# Designing an antibody Fv against a DUF5659 domain-containing protein

The target was a DUF5659 domain-containing protein from Bacteria candidate phyla.

Target sequence: MDQNKYATTSLALAAAIQLASKSKLLAVEKISSKQSSFVFTETPDLPEIVEKFFKKELLLDAFSYFETLRYIKARLYQEGSEDHG

Starting Fv, with the heavy (H:) and light (L:) chains each numbered sequentially: VH: QVQLVQSGAEVKKPGASVKVSCRASGYTFDDSFDSWVRQAPGQGLEWMGWIVPFLDMTDYSQKLQGRVTMTTDTSTNTVYMELRTLQSDDTAVYYCARYMFPKKKKKKPTYPDVWGQGTTVTVSS VL: DVVMTQSPLSLPVTLGQPASISCRSSQSLLNPNGNLALNWFQQGPGQSPRRLIYKTSNRASGVPDRFSGSGSGTDFTLKISRVEAEDVGVYYCMQMAKPSFTFGGGTKVEIK

This is the structural model for those sequences.
């Protein structure tokens, strides 16, 4: 259960996962000097959320989505200075 | 007290472009996003798109995709909306709106909104 | 696009009496976390719009508590418990769940 992870480099998808799914953000991992990966717990609802996101069928409250994007982006700057696994 | 002041009315011919500015004045939160809404004479409201300057993100209505561009100048706290290849049915009042996020987490955030006064764009041959 | 249908188109109301405006979406607005991204806006004569309600039932800042919103799935209602003269104008619902975001056609509230 806690061994499965889902990772994405997309800020937009990370915010959608954070807002819409039961998954939790575990870490922001630096892949290179210019790119980070957002690592989430894999949960049963996650495949459907990801599929709907890419099909542009995912329903998200716009205010909540942008507030979540702001939160995820802020986490990126924090994890860039510290590594929390 | 944030105010949004839009540029003045425009008269254009079909095929031209228009660029409307929307400048914030007064005190404001930096964490915000802007939306553009238009209203043809005697008609309802139509969402055109939004811009999230802090995230360098834009999204446009499917109807206007390819003809509209929204940009920002953060040094002057101004958002621009440009609509290209104008036709007569683009005649409308164009509104900008700014939605603000609280800096501190609140249990019931309200997301205050401020609207510009509107800019009349008339497209006629 | 999600089509938003409002009724009635025109709503003459007596001062002090309640008013009710309906809005229906062509598809459910329920998002995965249980919220319904339906907003209500008011536009007074010659004025810019302002938001009254977000997420179906939450009043925006500075909106009097005589305004309330409710709904589920595809059916939404804005209520004014006691209409005042300043409530005259056109009311719009707007879904903000799926781009392109869309407004209803409007309901004109006027004092009879």
């Amino acid at each position: 259960m806690d061994q499965n992870k889902y990772a994405t480099t997309s800020l937009a998808l990370a915010a959608a996962i954070q807002l819409a799914s039961k998954s939790k953000l575990l870490a922001v991992e630096k892949i290179s000097s210019k790119q980070s990966s957002f690592v989430f717990t894999e949960t049963p609802d996650l495949p459907e959320i990801v599929e709907k996101f890419f099909k542009k069928e995912l329903l998200l409250d716009a205010f909540s989505y942008f507030e979540t994007l702001r939160y995820i982006k802020a986490r990126l700057y924090q994890e860039g200075s510290e590594d929390h696994g | 007290q944030v105010q949004l002041v839009q540029s003045g009315a425009e008269v254009k011919k079909p095929g031209a472009s228009v660029k409307v500015s929307c400048r914030a004045s007064g005190y404001t939160f930096d964490d915000s996003f802007d939306s553009w809404v238009r209203q043809a004479p005697g008609q309802g409201l139509e969402w055109m798109g939004w811009i999230v300057p802090f995230l360098d993100m834009t999204d446009y209505s499917q109807k206007l995709q390819g003809r509209v561009t929204m940009t920002t100048d953060t040094s002057t706290n101004t958002v621009y909306m440009e609509l290209r290849t104008l036709q007569s049915d683009d005649t409308a009042v164009y509104y900008c709106a700014r939605y603000m996020f609280p800096k501190k987490k609140k249990k019931k955030p309200t997301y205050p909104d401020v609207w510009g006064q509107g800019t009349t764009v008339t497209v006629s041959s | 696009d999600v089509v938003m249908t409002q009724s009635p188109l025109s709503l003459p109301v007596t001062l002090g009496q309640p008013a009710s405006i309906s809005c229906r979406s062509s598809q459910s607005l329920l998002n995965p976390n249980g919220n319904l991204a339906l907003n209500w806006f008011q536009q007074g004569p010659g004025q810019s719009p302002r938001r009254l309600i977000y997420k179906t039932s939450n009043r925006a800042s500075g909106v009097p508590d005589r305004f309330s919103g409710s709904g589920s799935g595809t059916d939404f209602t804005l209520k004014i418990s006691r209409v005042e003269a300043e409530d005259v104008g056109v009311y719009y619902c707007m879904q903000m769940a799926k781009p392109s975001f869309t407004f209803g056609g409007g309901t004109k509230v006027e004092i009879k």

All structures and binding effects here were computed, and none has been tested in an experiment.

## CDR-L1 and the heavy-chain loops

The first design combined H:L55E in CDR-H2 with L:N31A and L:P32A in CDR-L1, and predicted binding was stronger. H:Glu55 traded the leucine's contact with target Leu69 for Leu11 and stayed against Lys73, a plausible partner for an acid. L:Ala31 moved from target Leu59 to Leu60 and Asp61. L:Ala32 gave up the proline's contacts with Ile49 and Leu58 but formed a backbone hydrogen bond with Leu59, perhaps using the amide NH that proline lacks. This design became the parent sequence.

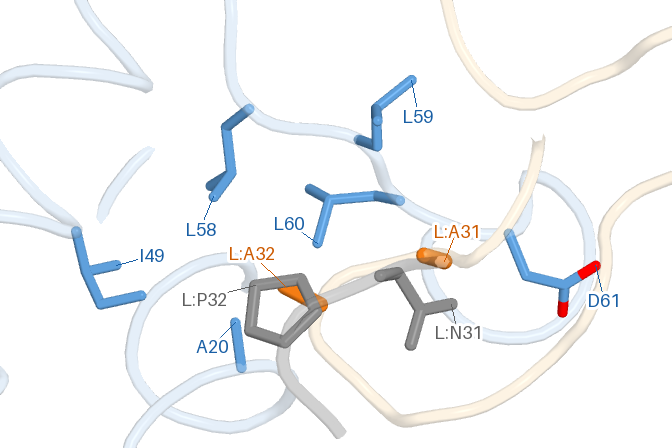
L:P32A and L:N31A near Ala20 and Leu58 to Asp61, with old side chains in gray, new ones in orange and target residues in blue. Each close-up shows one of several predicted models, with close polar atoms joined by dashes; the text counts only contacts that most of the models share.

In CDR-H3, H:F101I with H:K103R left the modelled interaction about the same, and the parent sequence stayed. Isoleucine kept the ring's contacts with target Phe66 and Arg70 and added Glu67. H:Arg103 leaned against Arg70, where close positive charges may have offset any packing gain.

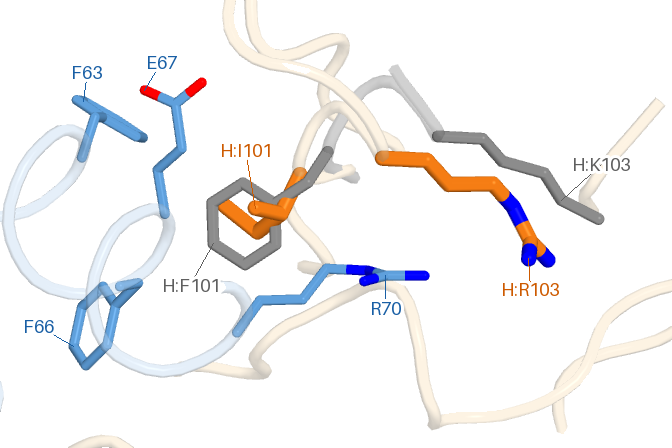
H:F101I and H:K103R beside target Phe63, Phe66, Glu67 and Arg70.

Pairing H:F54Y in CDR-H2 with L:N39E in CDR-L1 was predicted to be damaging, and neither was kept. H:Phe54 had rested against target Lys73 and hydrogen-bonded to it through the backbone, whereas tyrosine only grazed it. Both residues at L:39 had little contact with target Phe63, so the loss at Lys73 was the more visible explanation.

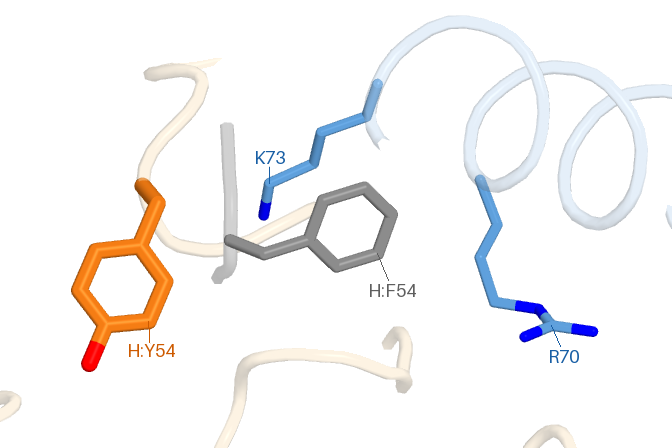
H:F54Y with target Arg70 and Lys73.

H:V52Q in CDR-H2, together with H:K103R, was inferior by the score and was dropped. Valine had lain against target Phe66, while the polar glutamine left that ring and only brushed Lys73. H:Arg103 found no lasting partner, and H:Pro102 lost its backbone hydrogen bond to Arg70. Since H:K103R had already appeared in a neutral design, glutamine was the likelier cause.

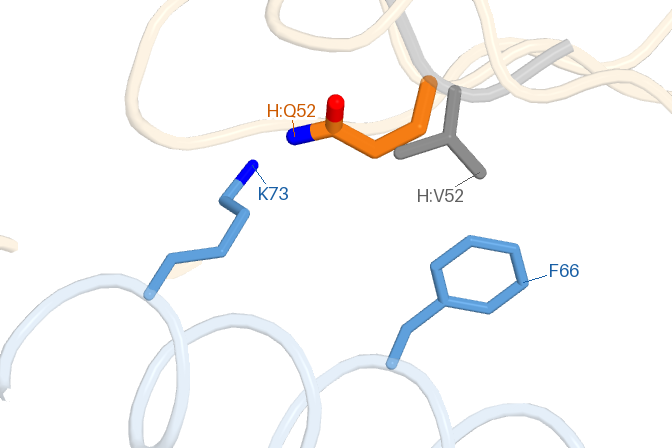
H:V52Q with target Phe66 and Lys73.

With H:T28S in CDR-H1 and H:V52L and H:T58S in CDR-H2, the modelled interaction got stronger. Leucine held target Phe66 and also reached Leu69, suggesting that this patch suited a longer hydrophobic side chain. Neither serine made steady contact, though indirect effects were possible. The backbone hydrogen bonding to Arg70 passed from H:Pro102 to H:Asp30 and H:Ser32. All three mutations entered the parent sequence.

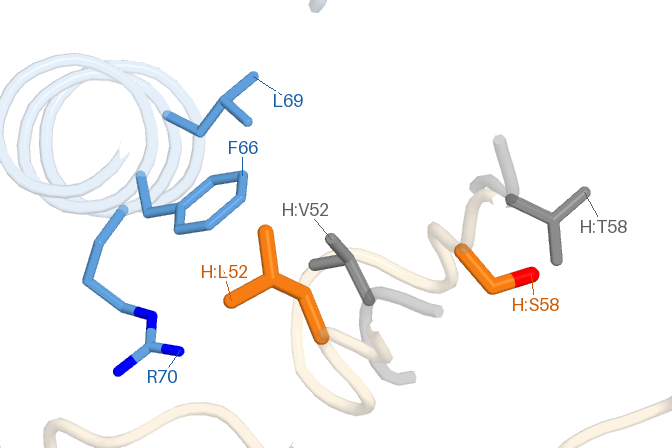
H:V52L and H:T58S, shown with target Phe66, Leu69 and Arg70.

Predicted binding was weaker for H:F54E plus H:F101Y, which were set aside. H:Phe54 had spread across target Arg70, Lys73 and Tyr77, but glutamate offered only a backbone hydrogen bond to Lys73. H:Tyr101 kept Phe66 and Glu67 and lost Phe63. Even beside basic residues, an acid seemed a poor substitute for the ring at H:54, although either mutation could have been responsible.

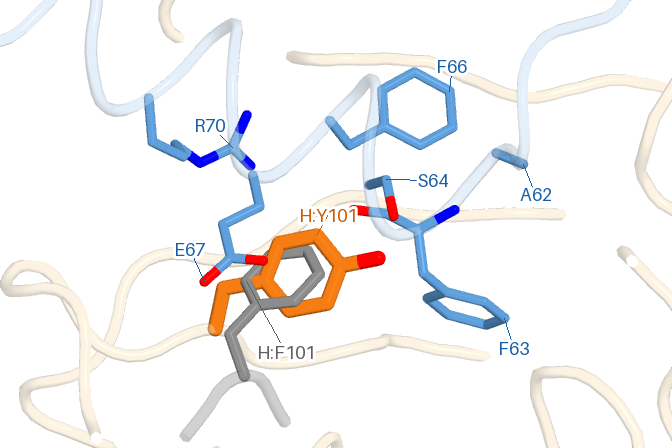
H:F101Y among target Phe63, Phe66, Glu67 and Arg70.

## The light chain along the target's Leu58–Asp61 loop

A design carrying H:D31F in CDR-H1 and L:L30Y and L:A32L in CDR-L1 was inferior by the score and went no further. H:Phe31 gained packing with target Arg70 and Tyr71, L:Leu32 added Ala20 and Leu58, and L:30 remained at the fringe of Leu59. However, H:Phe54 lost Arg70 and Lys73, and H:Glu55 lost Leu11. The added bulk may have displaced more useful contacts than it made.

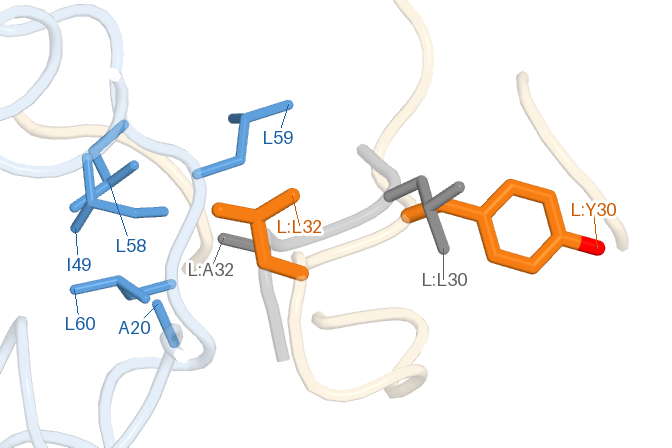
L:A32L and L:L30Y near target Ala20, Ile49, Leu58 and Leu59.

H:P102L in CDR-H3, with L:L30M and L:A37N in CDR-L1, made the modelled interaction much weaker, so the parent sequence stood. H:Leu102 and L:Met30 lost their predecessors' faint contacts with target Glu67 and Leu59. L:Asn37 added a hydrogen bond to Asp61, but the Fv shifted on the target, and H:Ser32 and H:Phe54 both let go of Arg70. That rearrangement probably outweighed the new bond.

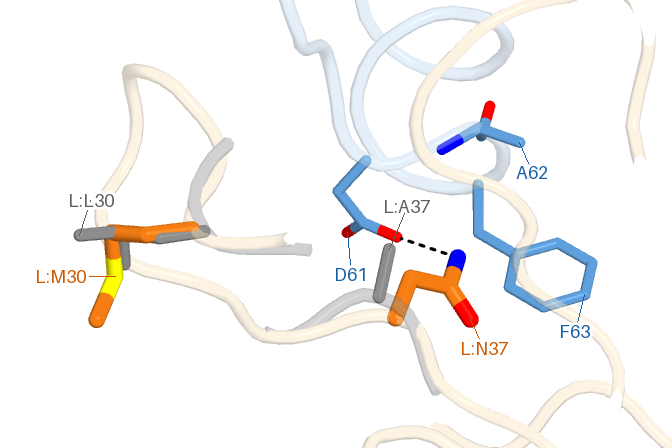
L:A37N and L:L30M, shown with target Asp61, Ala62 and Phe63.

The CDR-L1 pair L:L30N and L:N33Y was predicted to be severely damaging and was discarded. L:Leu30 had skimmed target Leu59, and L:Asn33 had sat against Leu19. The mutant could not be placed reliably on the target, so there were no new contacts to explain the result.

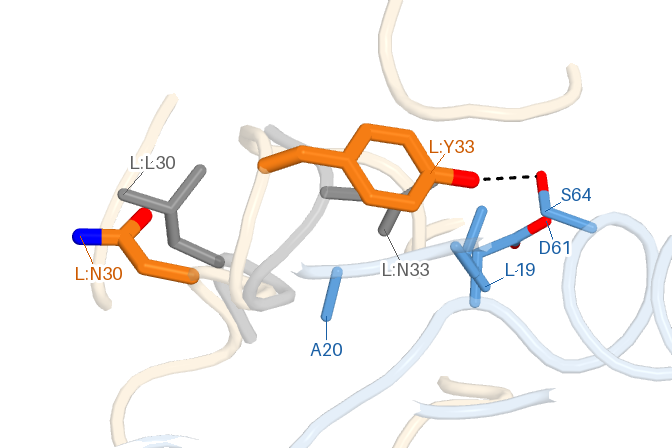
L:N33Y and L:L30N with target Leu19, Ala20, Asp61 and Ser64.

## The aromatic residues around Phe63 and Phe66

Predicted binding was far weaker with H:F54Y, H:F101L and the CDR-L3 mutation L:F101R, and none was retained. Again the binding arrangement was too uncertain to interpret. In the parent sequence, H:Phe54 had covered target Arg70, Lys73 and Tyr77, H:Phe101 had met Phe63, Phe66 and Glu67, and L:Phe101 had touched Ala62. Putting a charge beside that nonpolar alanine was one possible problem.

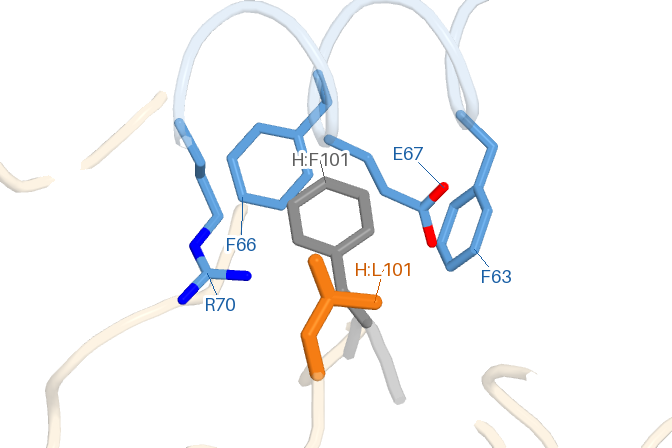
H:F101L with target Phe63, Phe66, Glu67 and Arg70.

Combining H:F33L in CDR-H1 with L:S28I and L:A32Q in CDR-L1 gave a markedly inferior design by the score, leaving the parent sequence in place. H:Phe33 had bridged target Phe63 and Phe66, while the smaller leucine reached only Phe66. L:28 stayed marginal to Leu59. L:Gln32 added Ala20, Ile49 and Leu58 but, as with leucine there, the gain came alongside heavy-chain losses at Arg70.

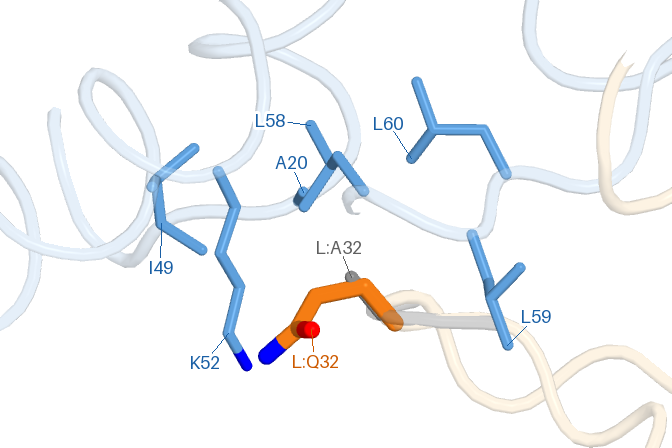
L:A32Q near target Ala20, Ile49, Leu58 and Leu59.

The modelled interaction weakened with H:F33Y, H:E55L and H:F101L, which were not carried forward. H:Tyr33 preserved contact with both target phenylalanines. Restoring leucine at H:55 kept Leu11, Leu69 and Lys73 but removed the salt bridge and hydrogen bond that glutamate had by then formed with Arg70. H:Leu101 traded Phe63 and Glu67 for Arg70. The result was consistent with a useful acid at H:55, without isolating it.

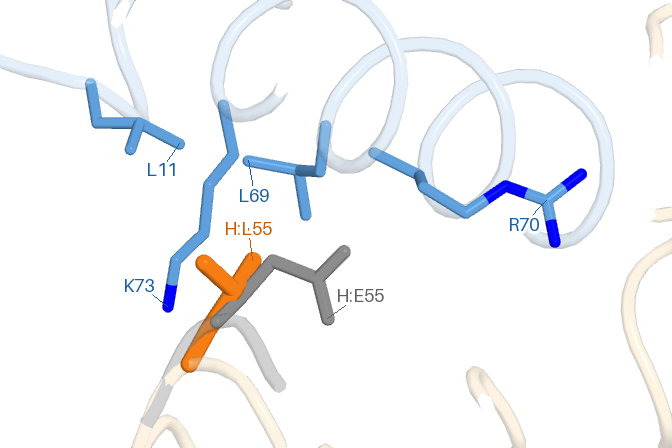
H:E55L among target Leu11, Leu69, Arg70 and Lys73.

H:W50M in CDR-H2, H:F101Y and L:Q27W in CDR-L1 were together predicted to be highly damaging and were rejected. Methionine still touched target Phe66, though presumably with less surface than tryptophan's broad ring. H:Tyr101 gained Arg70 and again lost Phe63, and L:Trp27 lost a faint contact with Leu59. These modest changes did not fully account for so large a drop.

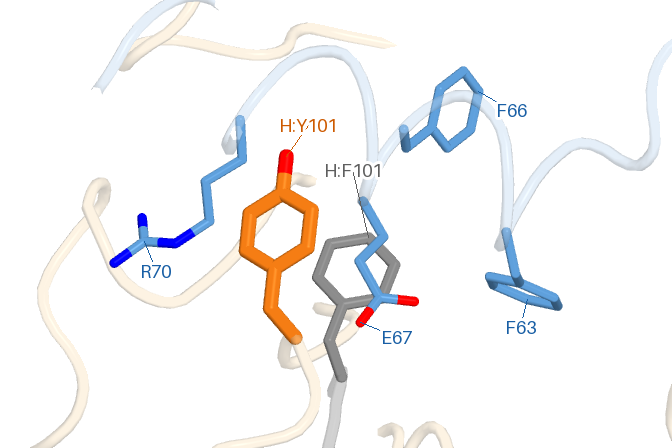
H:F101Y beside target Phe63, Phe66, Glu67 and Arg70.

For H:S32T in CDR-H1 with H:F101Y, predicted binding was weaker, and the parent sequence was unchanged. Threonine preserved the backbone hydrogen bond to target Arg70. H:Tyr101 hydrogen-bonded to the Glu67 backbone and lay against Glu67 and Arg70, but left both Phe63 and Phe66. H:Phe54 also lost Arg70 and Lys73. The hydroxyl may have drawn the H:101 ring toward polar partners at the expense of aromatic packing.

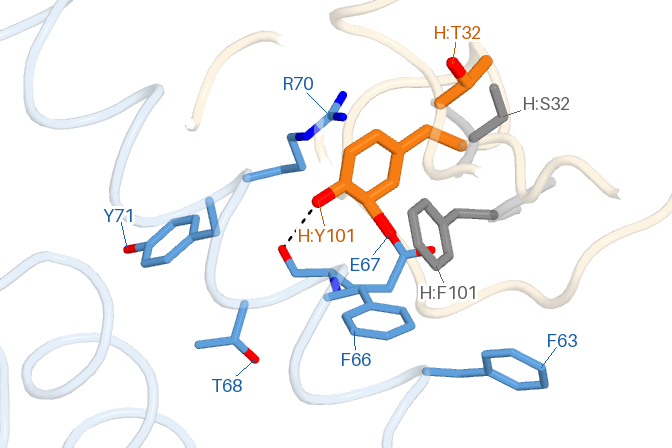
H:F101Y and H:S32T near target Phe63, Phe66, Glu67 and Arg70.

## CDR-L1 and CDR-L3 around Leu59 and Asp61

L:N35D in CDR-L1 with L:A97I in CDR-L3 was predicted to be advantageous, and both joined the parent sequence. L:Ala97 had made a backbone hydrogen bond with target Leu60, whereas isoleucine nestled against Leu59 and Leu60. L:Asp35 lost the asparagine's hydrogen bond to Ser64 and put a negative charge near Asp61, whose salt bridge with L:Lys55 disappeared. Hydrophobic packing by isoleucine was therefore the likelier source of the gain, though it was never tested alone.

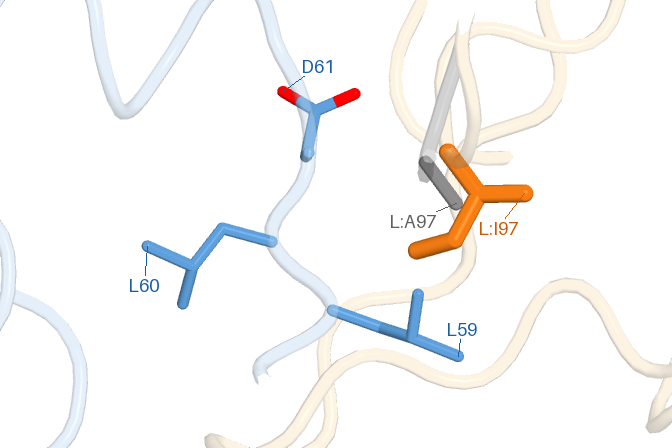
L:A97I with target Leu59, Leu60 and Asp61.

L:A32L and L:A37L, both in CDR-L1, made the modelled interaction far weaker and were not adopted. The leucines merely repeated the alanines' contacts, a backbone hydrogen bond with target Leu59 and packing against Asp61. Meanwhile, L:Ala31 lost Leu60, and hydrogen bonds from L:Asn33 to Leu19 and H:Ser32 to Arg70 vanished. Larger side chains may have kept the loop from seating closely.

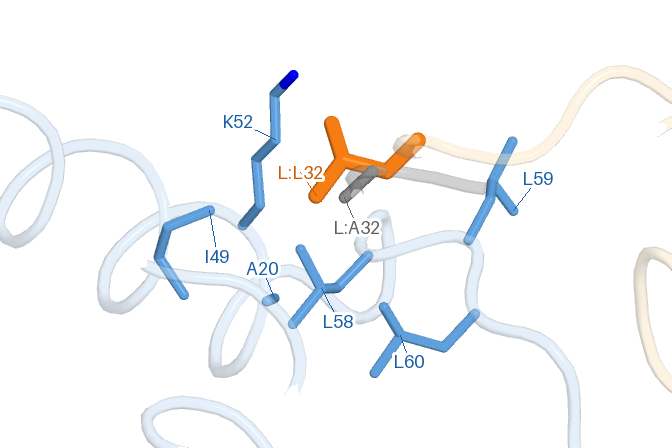
L:A32L near target Ala20, Ile49, Leu58, Leu59 and Leu60.

## What this target wants from a binder

The best design carried H:T28S, H:V52L, H:L55E, H:T58S, L:N31A, L:P32A, L:N35D and L:A97I. Its predicted binding was far stronger than that of the starting Fv, and its interface was modelled with confidence.

Final sequence: VH: QVQLVQSGAEVKKPGASVKVSCRASGYSFDDSFDSWVRQAPGQGLEWMGWILPFEDMSDYSQKLQGRVTMTTDTSTNTVYMELRTLQSDDTAVYYCARYMFPKKKKKKPTYPDVWGQGTTVTVSS VL: DVVMTQSPLSLPVTLGQPASISCRSSQSLLAANGDLALNWFQQGPGQSPRRLIYKTSNRASGVPDRFSGSGSGTDFTLKISRVEAEDVGVYYCMQMIKPSFTFGGGTKVEIK

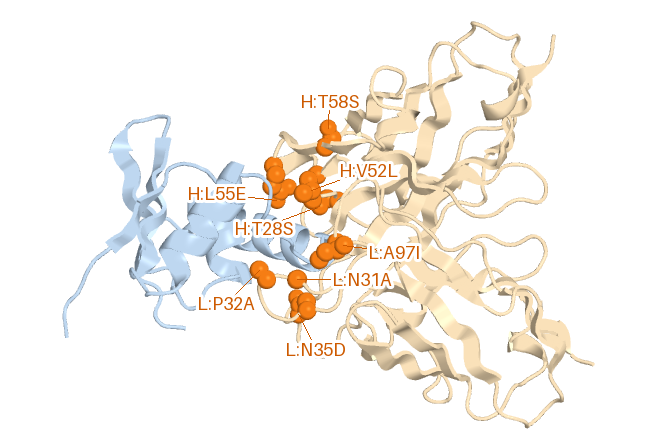
The whole final complex, with the target in pale blue, the binder in pale orange and side chains that differ from the start as orange spheres.

Because mutations were always tried in groups, the preferences at individual positions remained inferences.

Over the target's helical Phe63, Phe66 and Leu69, the predictions favored a hydrophobic surface: aromatics at H:33, H:50, H:99 and H:101, leucine at H:52 and methionine at H:57. Isoleucine appeared tolerated at H:101. Around target Arg70, they favored phenylalanine at H:54, a salt bridge from H:Glu55 and backbone hydrogen bonds from CDR-H1.

Along the target's Leu59–Ala62 stretch, they favored small residues at L:31, L:32 and L:37, with the backbones of L:Ala32 and L:Met96 hydrogen-bonding to Leu59 and Ala62. Larger hydrophobic side chains suited L:97, against the two leucines, and L:101, against Ala62.

The predictions disfavored designs with glutamine at H:52, tyrosine or leucine at H:101, replacements for H:Trp50, H:Phe33, H:Phe54 or L:Leu30, or more bulk than alanine at L:32 or L:37. Above all, they favored keeping the heavy chain's hold on Arg70 and Phe66, since extra contacts elsewhere tended not to make up for loosening it.